Designing a nanobody against a DUF7674 domain-containing protein

Target, a DUF7674 domain-containing protein from Pseudomonadota: MSTNHQDDLLAELVKIFPEFRAVWEEENEDEEFRSSSLHSVYMSFLPFVAVAHPTQKQWQLLADHLSEAVASGADRENAADTCFLEHLHQVRLNKILRPLLSKAALAYVRV

Starting nanobody, numbered sequentially along the chain: QVQLVESGGGLVQPGGSLRLSCAASGFTKSTGPSGWFRQDPGKEREFVAALLSSGSVAAYADSVKGRFTISRDNAKNTLYLQMNNPKPEDTAVYYCARVEASFGGGPFGIYIYWGQGTQVTVSS

Predicted complex (target, then binder):
């Protein structure tokens, strides 16, 4: 059982997008500089999603994940907002995700 | 300063082959997630293929899987799309895209950059 909140978040995202495991490992090869934050996971994840071309099911599962992260509050909410939701418009993912998000999560998405 | 330049487009016969190139310049990182998209006039941009990381993890649209191959030459900072056995429905303007995330000095930012496009026409 992991007590590392980063490992939990990583596992959740990999369950939706199995290819992200390899992307995470490649982007974080240098163990000496590997960040332990939830923010660093989303910072690697958003660029990946921007080119990954998710299926409709993956979009819905991702939206459910993000909505739950916001509902959880604290560090989960902060990381999901500052390193994912508020940047969706910058990579043009806001249009597809907005209709799938909870009202609370939608409030972080800029146009 | 930052620039993506596509080349290699043109007229090709069904069953032939064509290789598109996307030369990147002015980027602070040597590599990053990148891909190829295509668009017909009046239609939405369609995903074709991507390298999902700075390494070699690739994804393809079902319509091109087995026919097109995405690759990158890191020394030349150039992304490629090898188009084998093209079909008339592959006719489109092809755009390369590259994602950069910025962490220096300021808040986290993420940007997608696009080239100007290269026309591919597959004769019918």
């Amino acid at each position: 059982m992991s007590t590392n909140h980063q490992d939990d978040l990583l596992a959740e995202l990999v369950k939706i997008f199995p290819e992200f495991r390899a992307v995470w490992e490649e982007e974080n090869e240098d163990e000496e500089f590997r960040s332990s934050s939830l923010h660093s996971v989303y910072m690697s994840f958003l660029p990946f999603v921007a080119v990954a071309h998710p299926t409709q099911k993956q979009w819905q599962l991702l939206a459910d994940h993000l909505s739950e992260a916001v509902a959880s509050g604290a560090d989960r909410e902060n990381a999901a907002d500052t390193c994912f939701l508020e940047h969706l418009h910058q990579v043009r993912l806001n249009k597809i995700l907005r209709p799938l998000l909870s009202k609370a999560a939608l409030a972080y998405v800029r146009v | 300063q930052v620039q993506l330049v596509e080349s290699g487009g043109g007229l090709v016969q069904p069953g032939g082959s064509l290789r598109l190139s996307c030369a990147a310049s002015g980027f602070t990182k040597s590599t990053g997630p990148s891909g190829w998209f295509r668009q017909d006039p009046g239609k939405e941009r369609e995903f074709v293929a991507a390298l999902l990381s700075s390494g070699s993890v690739a994804a393809y649209a079902d319509s091109v899987k087995g026919r097109f191959t995405i690759s990158r030459d890191n020394a030349k900072n150039t992304l490629y799309l090898q188009m084998n056995n093209p079909k008339p429905e592959d006719t489109a303007v092809y755009y390369c895209a590259r994602v950069e995330a910025s962490f220096g000095g300021g808040p986290f930012g993420i940007y997608i950059y696009w080239g100007q496009g290269t026309q591919v026409t597959v004769s019918s």

All structures and binding effects here are computed rather than measured, and may be mistaken.

1. What does the edit Y111E do? Tyr111, in the binder's CDR3 loop, only grazes the target's Gln90. Result: The variant is a far poorer predicted binder, and the starting design stays. No reliable binding arrangement emerges. An aromatic ring has given way to a negative charge, but so faint a contact does not explain so large an effect.

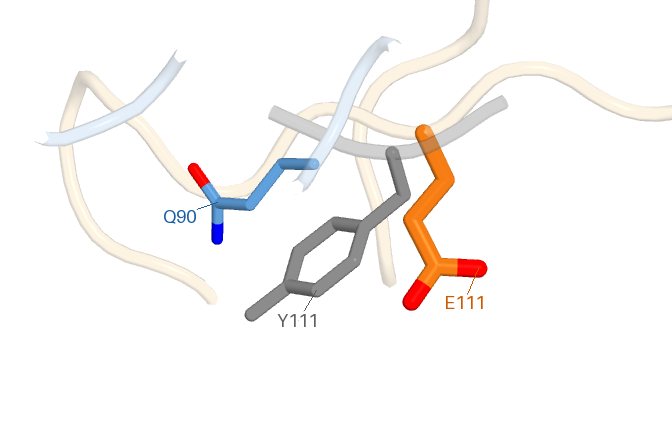
Y111E beside target Gln90, with the old side chain in gray, the new one in orange and the target in blue. Only one of the repeated predictions is pictured each time, with dashes for its possible hydrogen bonds; the description keeps to bonds found in a majority of the models.

2. How do F108L and I112V fare together? In CDR3, Phe108 rests against the target's Met43, Cys83 and His87, and Ile112 against its Val91. Result: The calculation strongly disfavors the pair, which is dropped. The nanobody cannot be placed with confidence. Both replacements are hydrophobic but smaller, so they may leave these surfaces poorly covered, though either edit could be responsible.

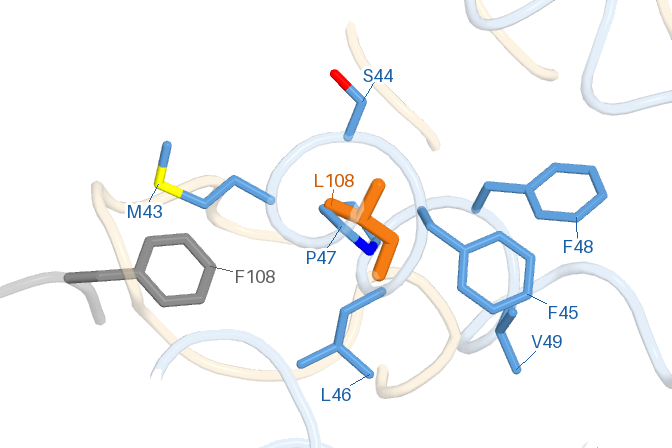
F108L, with the variant laid onto the earlier design's pose, near target residues Met43 through Val49.

3. What follows from L52P with F108V? Leu52, in CDR2, lies against the target's Glu19, Phe48, Val51 and Ala52, while binder Phe108 covers target Met43, Cys83 and His87. Result: This is a much poorer predicted binder, and neither edit is kept. The model finds no convincing complex. Proline may distort CDR2, and valine lacks the reach of a phenyl ring, so two hydrophobic patches could suffer at once.

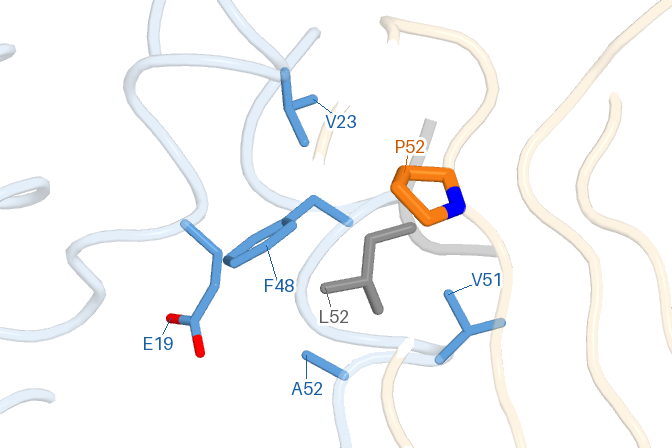
L52P, superimposed on the earlier design's pose, among target Glu19, Val23, Phe48, Val51 and Ala52.

4. What happens when G55Y and I110F add two aromatic rings? Gly55 in CDR2 makes a backbone hydrogen bond to target Glu26, and Ile110 in CDR3 sits among target Leu46, Pro47, His87, Gln90 and Val91. Result: Predicted binding is about unchanged, so the starting design stands. Tyr55 only brushes Glu26. Phe110 meets target Met43, Leu46, Pro47, Cys83 and His87, with a backbone hydrogen bond to Gln90. Binder Pro33 gains target Phe48, but binder Phe108 loses His87, so gains and losses may cancel.

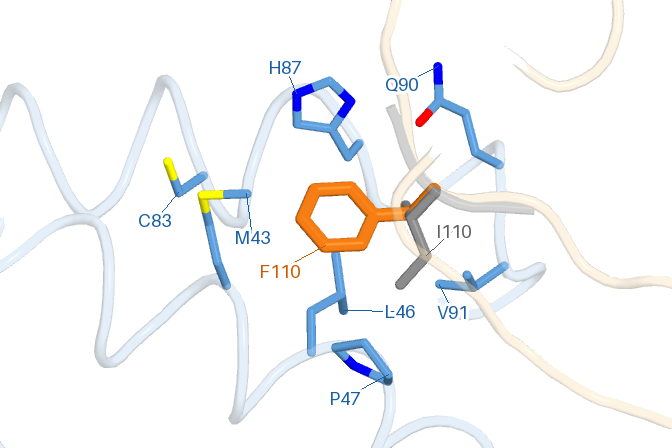
I110F among target Met43, Leu46, Pro47, Cys83, His87, Gln90 and Val91.

5. How does the design respond to S34A and G109N? Ser34 in CDR1 lightly touches target Val51, and Gly109 in CDR3 skims target His87 and Gln90. Result: The variant is a better predicted binder and becomes the best design so far. Ala34 keeps the faint contact with Val51, while Asn109 hydrogen-bonds to Gln90. Alanine may suit its nonpolar neighbor, or a side chain at 109 may steady the loop; this step cannot separate the two.

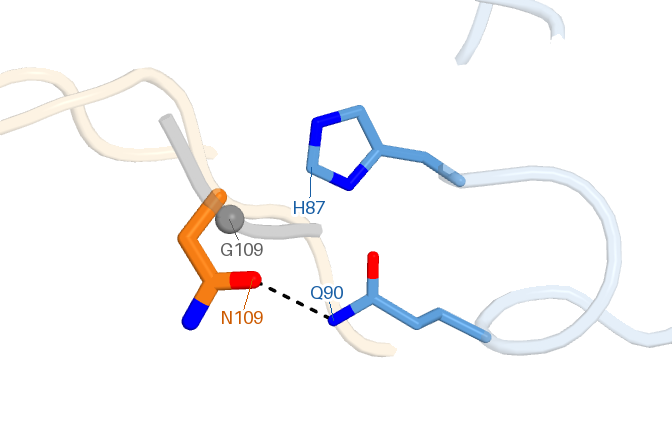
G109N next to target His87 and Gln90.

6. What comes of L52I and S53R in CDR2? Leu52 contacts target Glu19, Phe48, Val51 and Ala52, while Ser53 leans on target Val23 and hydrogen-bonds to Glu26. Result: The pair is disfavored by the calculation and set aside. Ile52 retains only Phe48, and Arg53 hardly reaches Glu26. Backbone hydrogen bonds from binder Gly55 to Glu26 and binder Ile110 to target Gln90 disappear. Binder Glu44 gains a salt bridge to target Lys95, and binder Val57 meets Glu19, but these apparently cannot offset the looser fit.

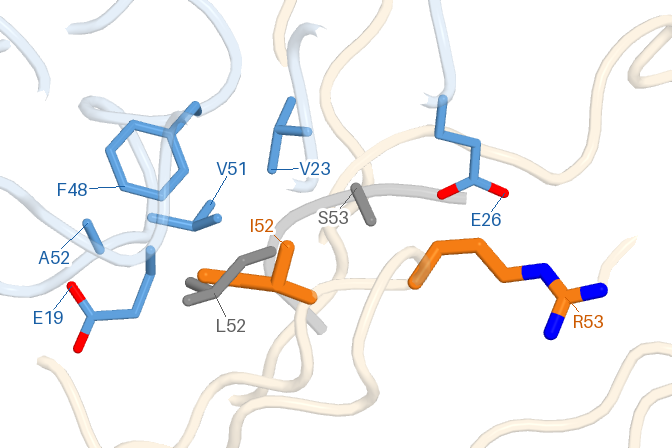
L52I and S53R with target Glu19, Val23, Glu26, Phe48, Val51 and Ala52.

7. What is the effect of P33L with S53N? Pro33 in CDR1 sits against target Pro47, and binder Ser53 engages target Val23 and Glu26. Result: The calculation heavily disfavors these edits, and both are discarded. There is no dependable pose to inspect. Both side chains grow, so crowding is a possible cause, as is losing proline's restraint on CDR1.

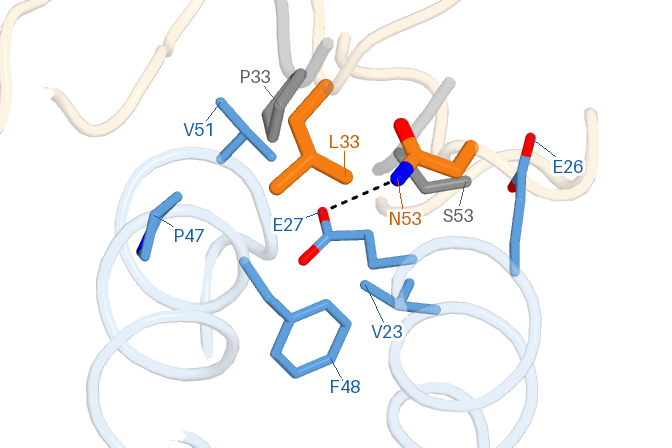
P33L and S53N with target Val23, Glu26, Glu27, Pro47, Phe48 and Val51.

8. What does N109S do alone? The binder's Asn109 hydrogen-bonds to target Gln90. Result: Serine is favored by the calculation and joins Ala34 in the best design so far. Ser109 has no persistent contact with the target, and binder Ile110 also loses its backbone hydrogen bond to Gln90. The contacts do not explain the gain, but they show that the asparagine's hydrogen bond is dispensable in the model.

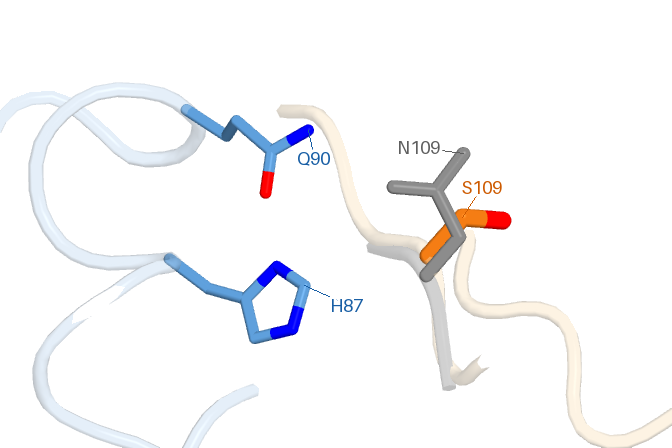
N109S near target His87 and Gln90.

9. Where do A50R and I112P lead? Ala50 in CDR2 nestles against target Val51, and binder Ile112 against target Val91. Result: They give a far poorer predicted binder and are left behind. No trustworthy complex forms in the model. Arginine brings bulk and charge to a small nonpolar contact, while proline restricts the backbone and removes its amide hydrogen. Either could upset the fit.

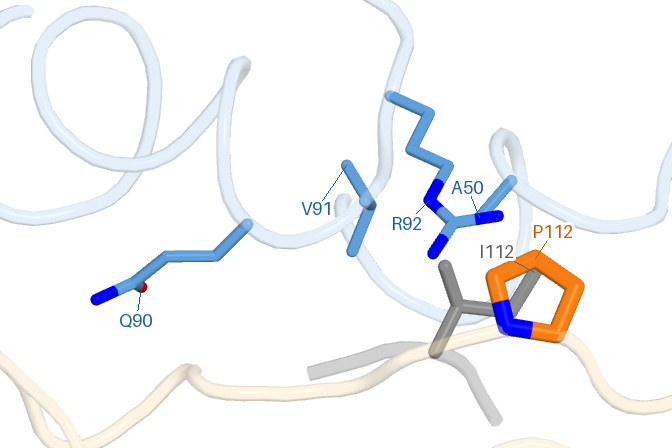
I112P beside target Ala50, Gln90, Val91 and Arg92.

10. What about two valines, P33V and S54V? Binder Pro33 now touches target Pro47 and Val51, while Ser54 in CDR2 just reaches target Glu27. Result: The variant is strongly disfavored by the calculation, leaving the step 8 design in place. Val33 keeps both partners, Val54 has no lasting contact, and binder Leu52 slips off target Glu19 and Ala52. A change in loop shape may therefore be costing a neighbor its contacts.

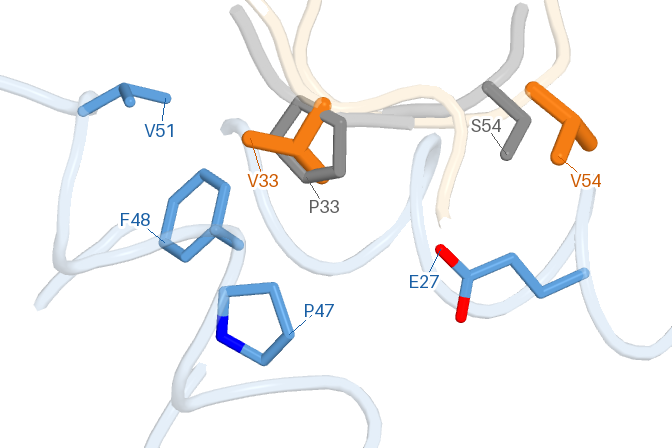
P33V and S54V with target Glu27, Pro47, Phe48 and Val51.

11. How does F108L behave by itself? Binder Phe108 now spans target Met43, Leu46, Cys83 and His87. Result: Leucine makes a much poorer predicted binder, so phenylalanine stays. Leu108 holds Cys83 and His87 and adds a backbone hydrogen bond to His87, but gives up Met43 and Leu46. With the edit isolated, the likely lesson is that hydrophobicity is not enough: the broad ring seems needed to bridge these helical surfaces.

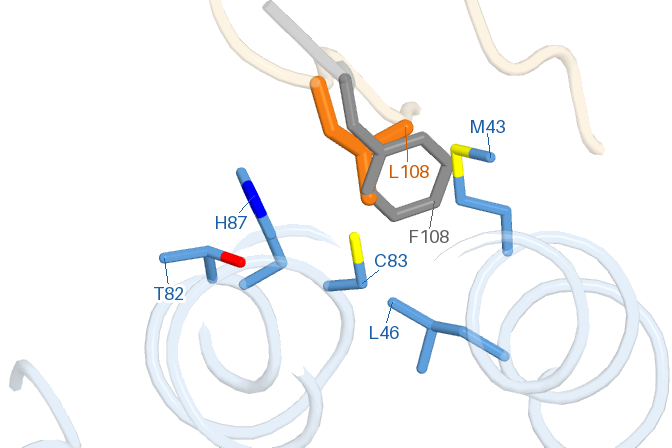
F108L among target Met43, Leu46, Thr82, Cys83 and His87.

12. What do A50Y and I110T bring? Binder Ala50 meets target Val51, and binder Ile110 lies against target Leu46, Pro47, His87 and Val91. Result: The calculation disfavors the combination by a wide margin, and it is dropped. The binder's placement becomes uncertain. Tyrosine may be too large for alanine's space, and threonine puts a hydroxyl into mostly nonpolar surroundings.

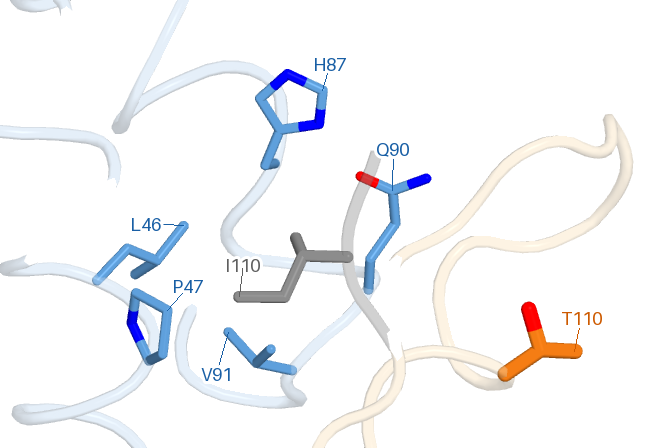
I110T, overlaid on the earlier design's pose, with target Leu46, Pro47, His87, Gln90 and Val91.

13. What happens when G55R accompanies Y111E? Binder Gly55 and Tyr111 make only glancing contact with target Glu26 and Gln90, respectively. Result: This is a better predicted binder, and both edits enter the best design so far. Arg55 lies along Glu26, makes a backbone hydrogen bond to it and forms a salt bridge with target Glu29. Binder Ser56 also gains hydrogen bonds to Glu26, while Glu111 merely grazes Gln90. Since Y111E alone is disfavored in step 1, the positive charge on this acidic patch is the likelier source of the gain, although the background differs.

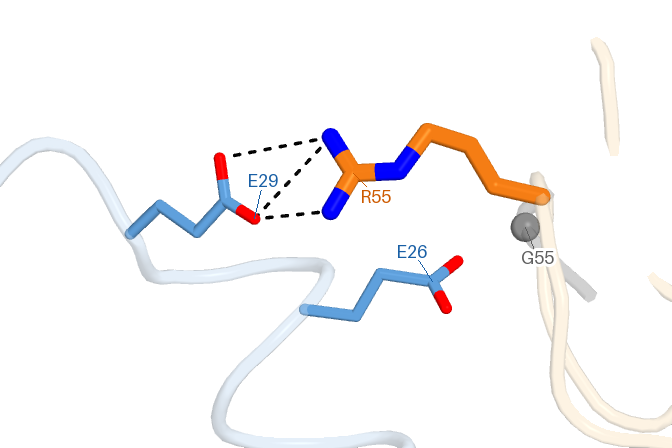
G55R with target Glu26 and Glu29.

14. What if R55G restores the glycine while binder Glu111 remains? Arg55 engages target Glu26 and pairs with Glu29. Result: The reversal is sharply disfavored by the calculation, and arginine is retained. Gly55 makes no stable contact, and CDR2 rearranges. Binder Leu52 trades target Val51 and Ala52 for Val23, binder Ser53 leaves Val23 and bonds to target Glu27, and binder Ser54 meets target Ala22. This single edit suggests that Arg55 both complements the target's charge and holds the loop in position.

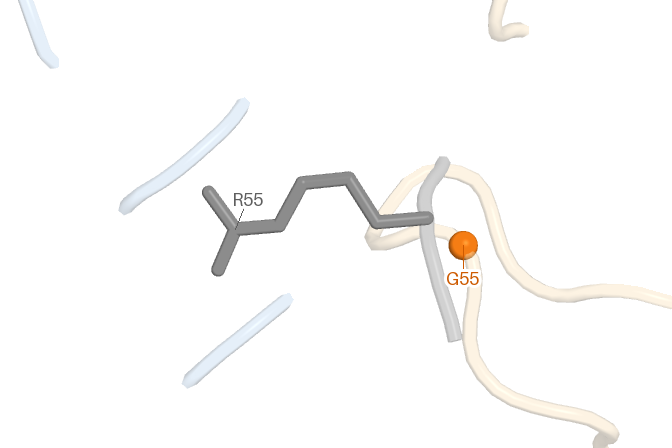
R55G, with the old binder laid onto the new pose and no target residue close enough to be drawn.

15. How do I110V and E111L work out? Binder Ile110 contacts target Leu46, Pro47, His87, Gln90 and Val91, and binder Glu111 skims Gln90. Result: The variant is a far poorer predicted binder and is not carried forward. Val110 loses Pro47, Leu111 only brushes Gln90 and Val91, and binder Ile112 loses its backbone-to-backbone hydrogen bond with Gln90. This stretch of CDR3 may sit less well, but the blame cannot be assigned to one edit.

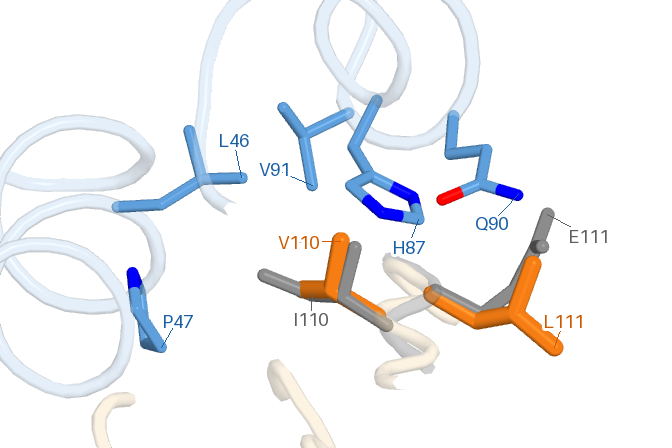
I110V and E111L with target Leu46, Pro47, His87, Gln90 and Val91.

16. What do two charges, A34R and F108D, do? Binder Ala34 lightly touches target Val51, and binder Phe108 covers target Met43, Leu46, Cys83 and His87. Result: Strongly disfavored by the calculation, the pair is rejected. The model settles on no credible arrangement. Aspartate is short and costly to bury, so it probably suits this patch badly, and the bulky arginine may contribute too.

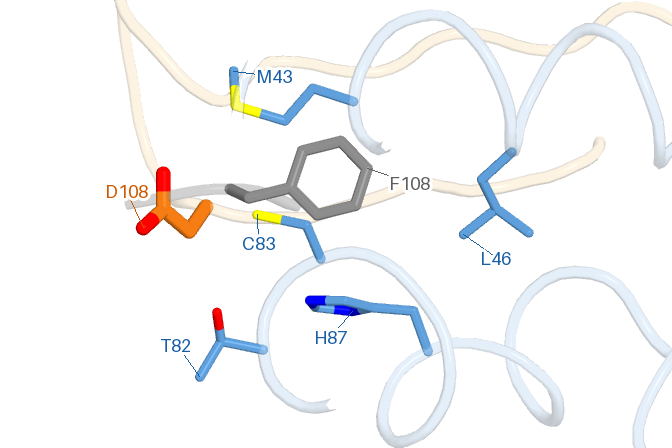
F108D among target Met43, Leu46, Thr82, Cys83 and His87.

17. What happens when I110V comes with A58T? Ala58 in CDR2 has no regular target partner, while binder Ile110 touches target Leu46, Pro47, His87, Gln90 and Val91. Result: The calculation favors this variant, making it the best design so far. Thr58 likewise has no regular partner, and Val110 keeps just His87 and Val91, so the contacts do not account for the improvement. Comparison with step 15 suggests that the outcome with valine depends on the accompanying edit.

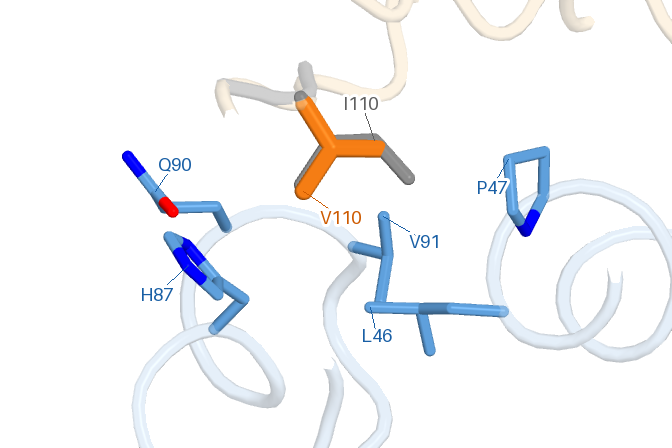
I110V beside target Leu46, Pro47, His87, Gln90 and Val91.

18. How does S53D with I112V turn out? Binder Ser53 touches target Val23 and hydrogen-bonds to Glu26. Binder Ile112 rests on target Val91 and Arg92, with its backbone bonded to that of Gln90. Result: It is a much poorer predicted binder, and neither edit stays. Asp53 keeps Val23 but puts a negative charge near Glu26, and binder Arg55 loses its hold on Glu26 and target Glu29. Val112 retains only Val91. Binder Val57 gains target Glu19, and binder Val110 gains target Leu46 and Gln90, but charge repulsion and the lost contacts probably outweigh these.

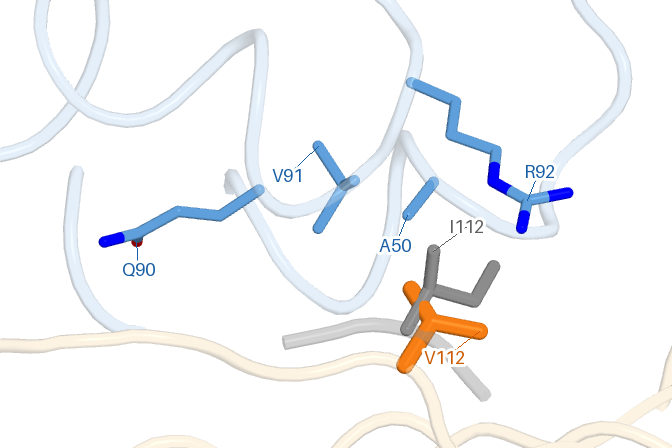
I112V near target Ala50, Gln90, Val91 and Arg92.

19. What do L52I and S53L do together? Binder Leu52 contacts target Glu19, Phe48, Val51 and Ala52, and binder Ser53 engages target Val23 and Glu26. Result: The calculation heavily disfavors them, and they are dropped. The binder shifts on the target. Ile52 keeps Phe48 and Ala52, and Leu53 lies against target Ala22, Val23 and Glu26. Binder Arg55 loses its salt bridge to target Glu29, and binder Ser56 its hydrogen bonds to Glu26. The new nonpolar contacts seem to come at the expense of the loop's polar network.

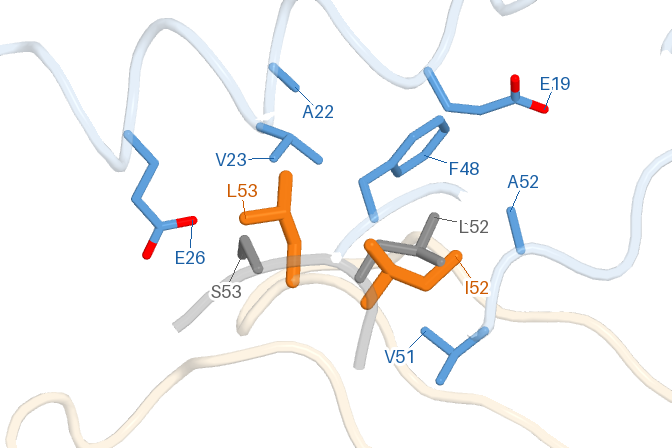
L52I and S53L with target Glu19, Ala22, Val23, Glu26, Phe48, Val51 and Ala52.

The best design overall comes from step 17. It carries S34A, G55R, A58T, G109S, I110V and Y111E, has a confidently modelled interface, and is a far better predicted binder than the starting nanobody.

Final sequence: QVQLVESGGGLVQPGGSLRLSCAASGFTKSTGPAGWFRQDPGKEREFVAALLSSRSVTAYADSVKGRFTISRDNAKNTLYLQMNNPKPEDTAVYYCARVEASFGGGPFSVEIYWGQGTQVTVSS

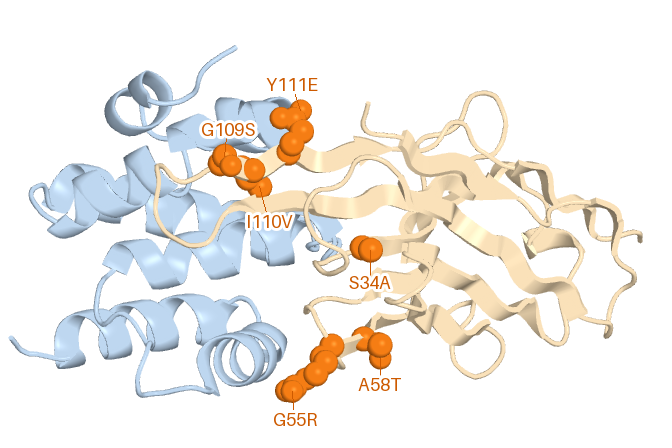
The whole final complex, with the target in pale blue, the binder in pale orange and side chains that differ from the start as orange spheres.

Against this target, the predictions favor hydrophobic coverage of the helices combined with a polar grip on an acidic patch. In CDR3, they favor phenylalanine at 108, spanning target Met43, Leu46, Cys83 and His87; even leucine falls well short. Binder position 110 accepts isoleucine, valine or phenylalanine, given suitable accompanying edits, and serine is preferred to asparagine at 109. Binder Ile112 covers target Val91 and Arg92 while pairing its backbone with that of Gln90.

In CDR2, the predictions favor arginine at 55, reaching target Glu26 and Glu29, with binder serines at 53, 54 and 56 hydrogen-bonding to Glu26. The binder's Pro33, Ala50 and Leu52 supply compact nonpolar contacts around target Pro47, Phe48 and Val51.

The clearest things to avoid, according to the calculation, are shrinking binder Phe108 and removing Arg55, since single edits isolate both. Paired edits argue more tentatively against bulk at binder position 50, acidic or larger residues at 53, a polar residue at 110, and replacing Pro33, Leu52 or Ile112. An extra contact does not guarantee better predicted binding, so each edit is best judged by what happens across the whole interface.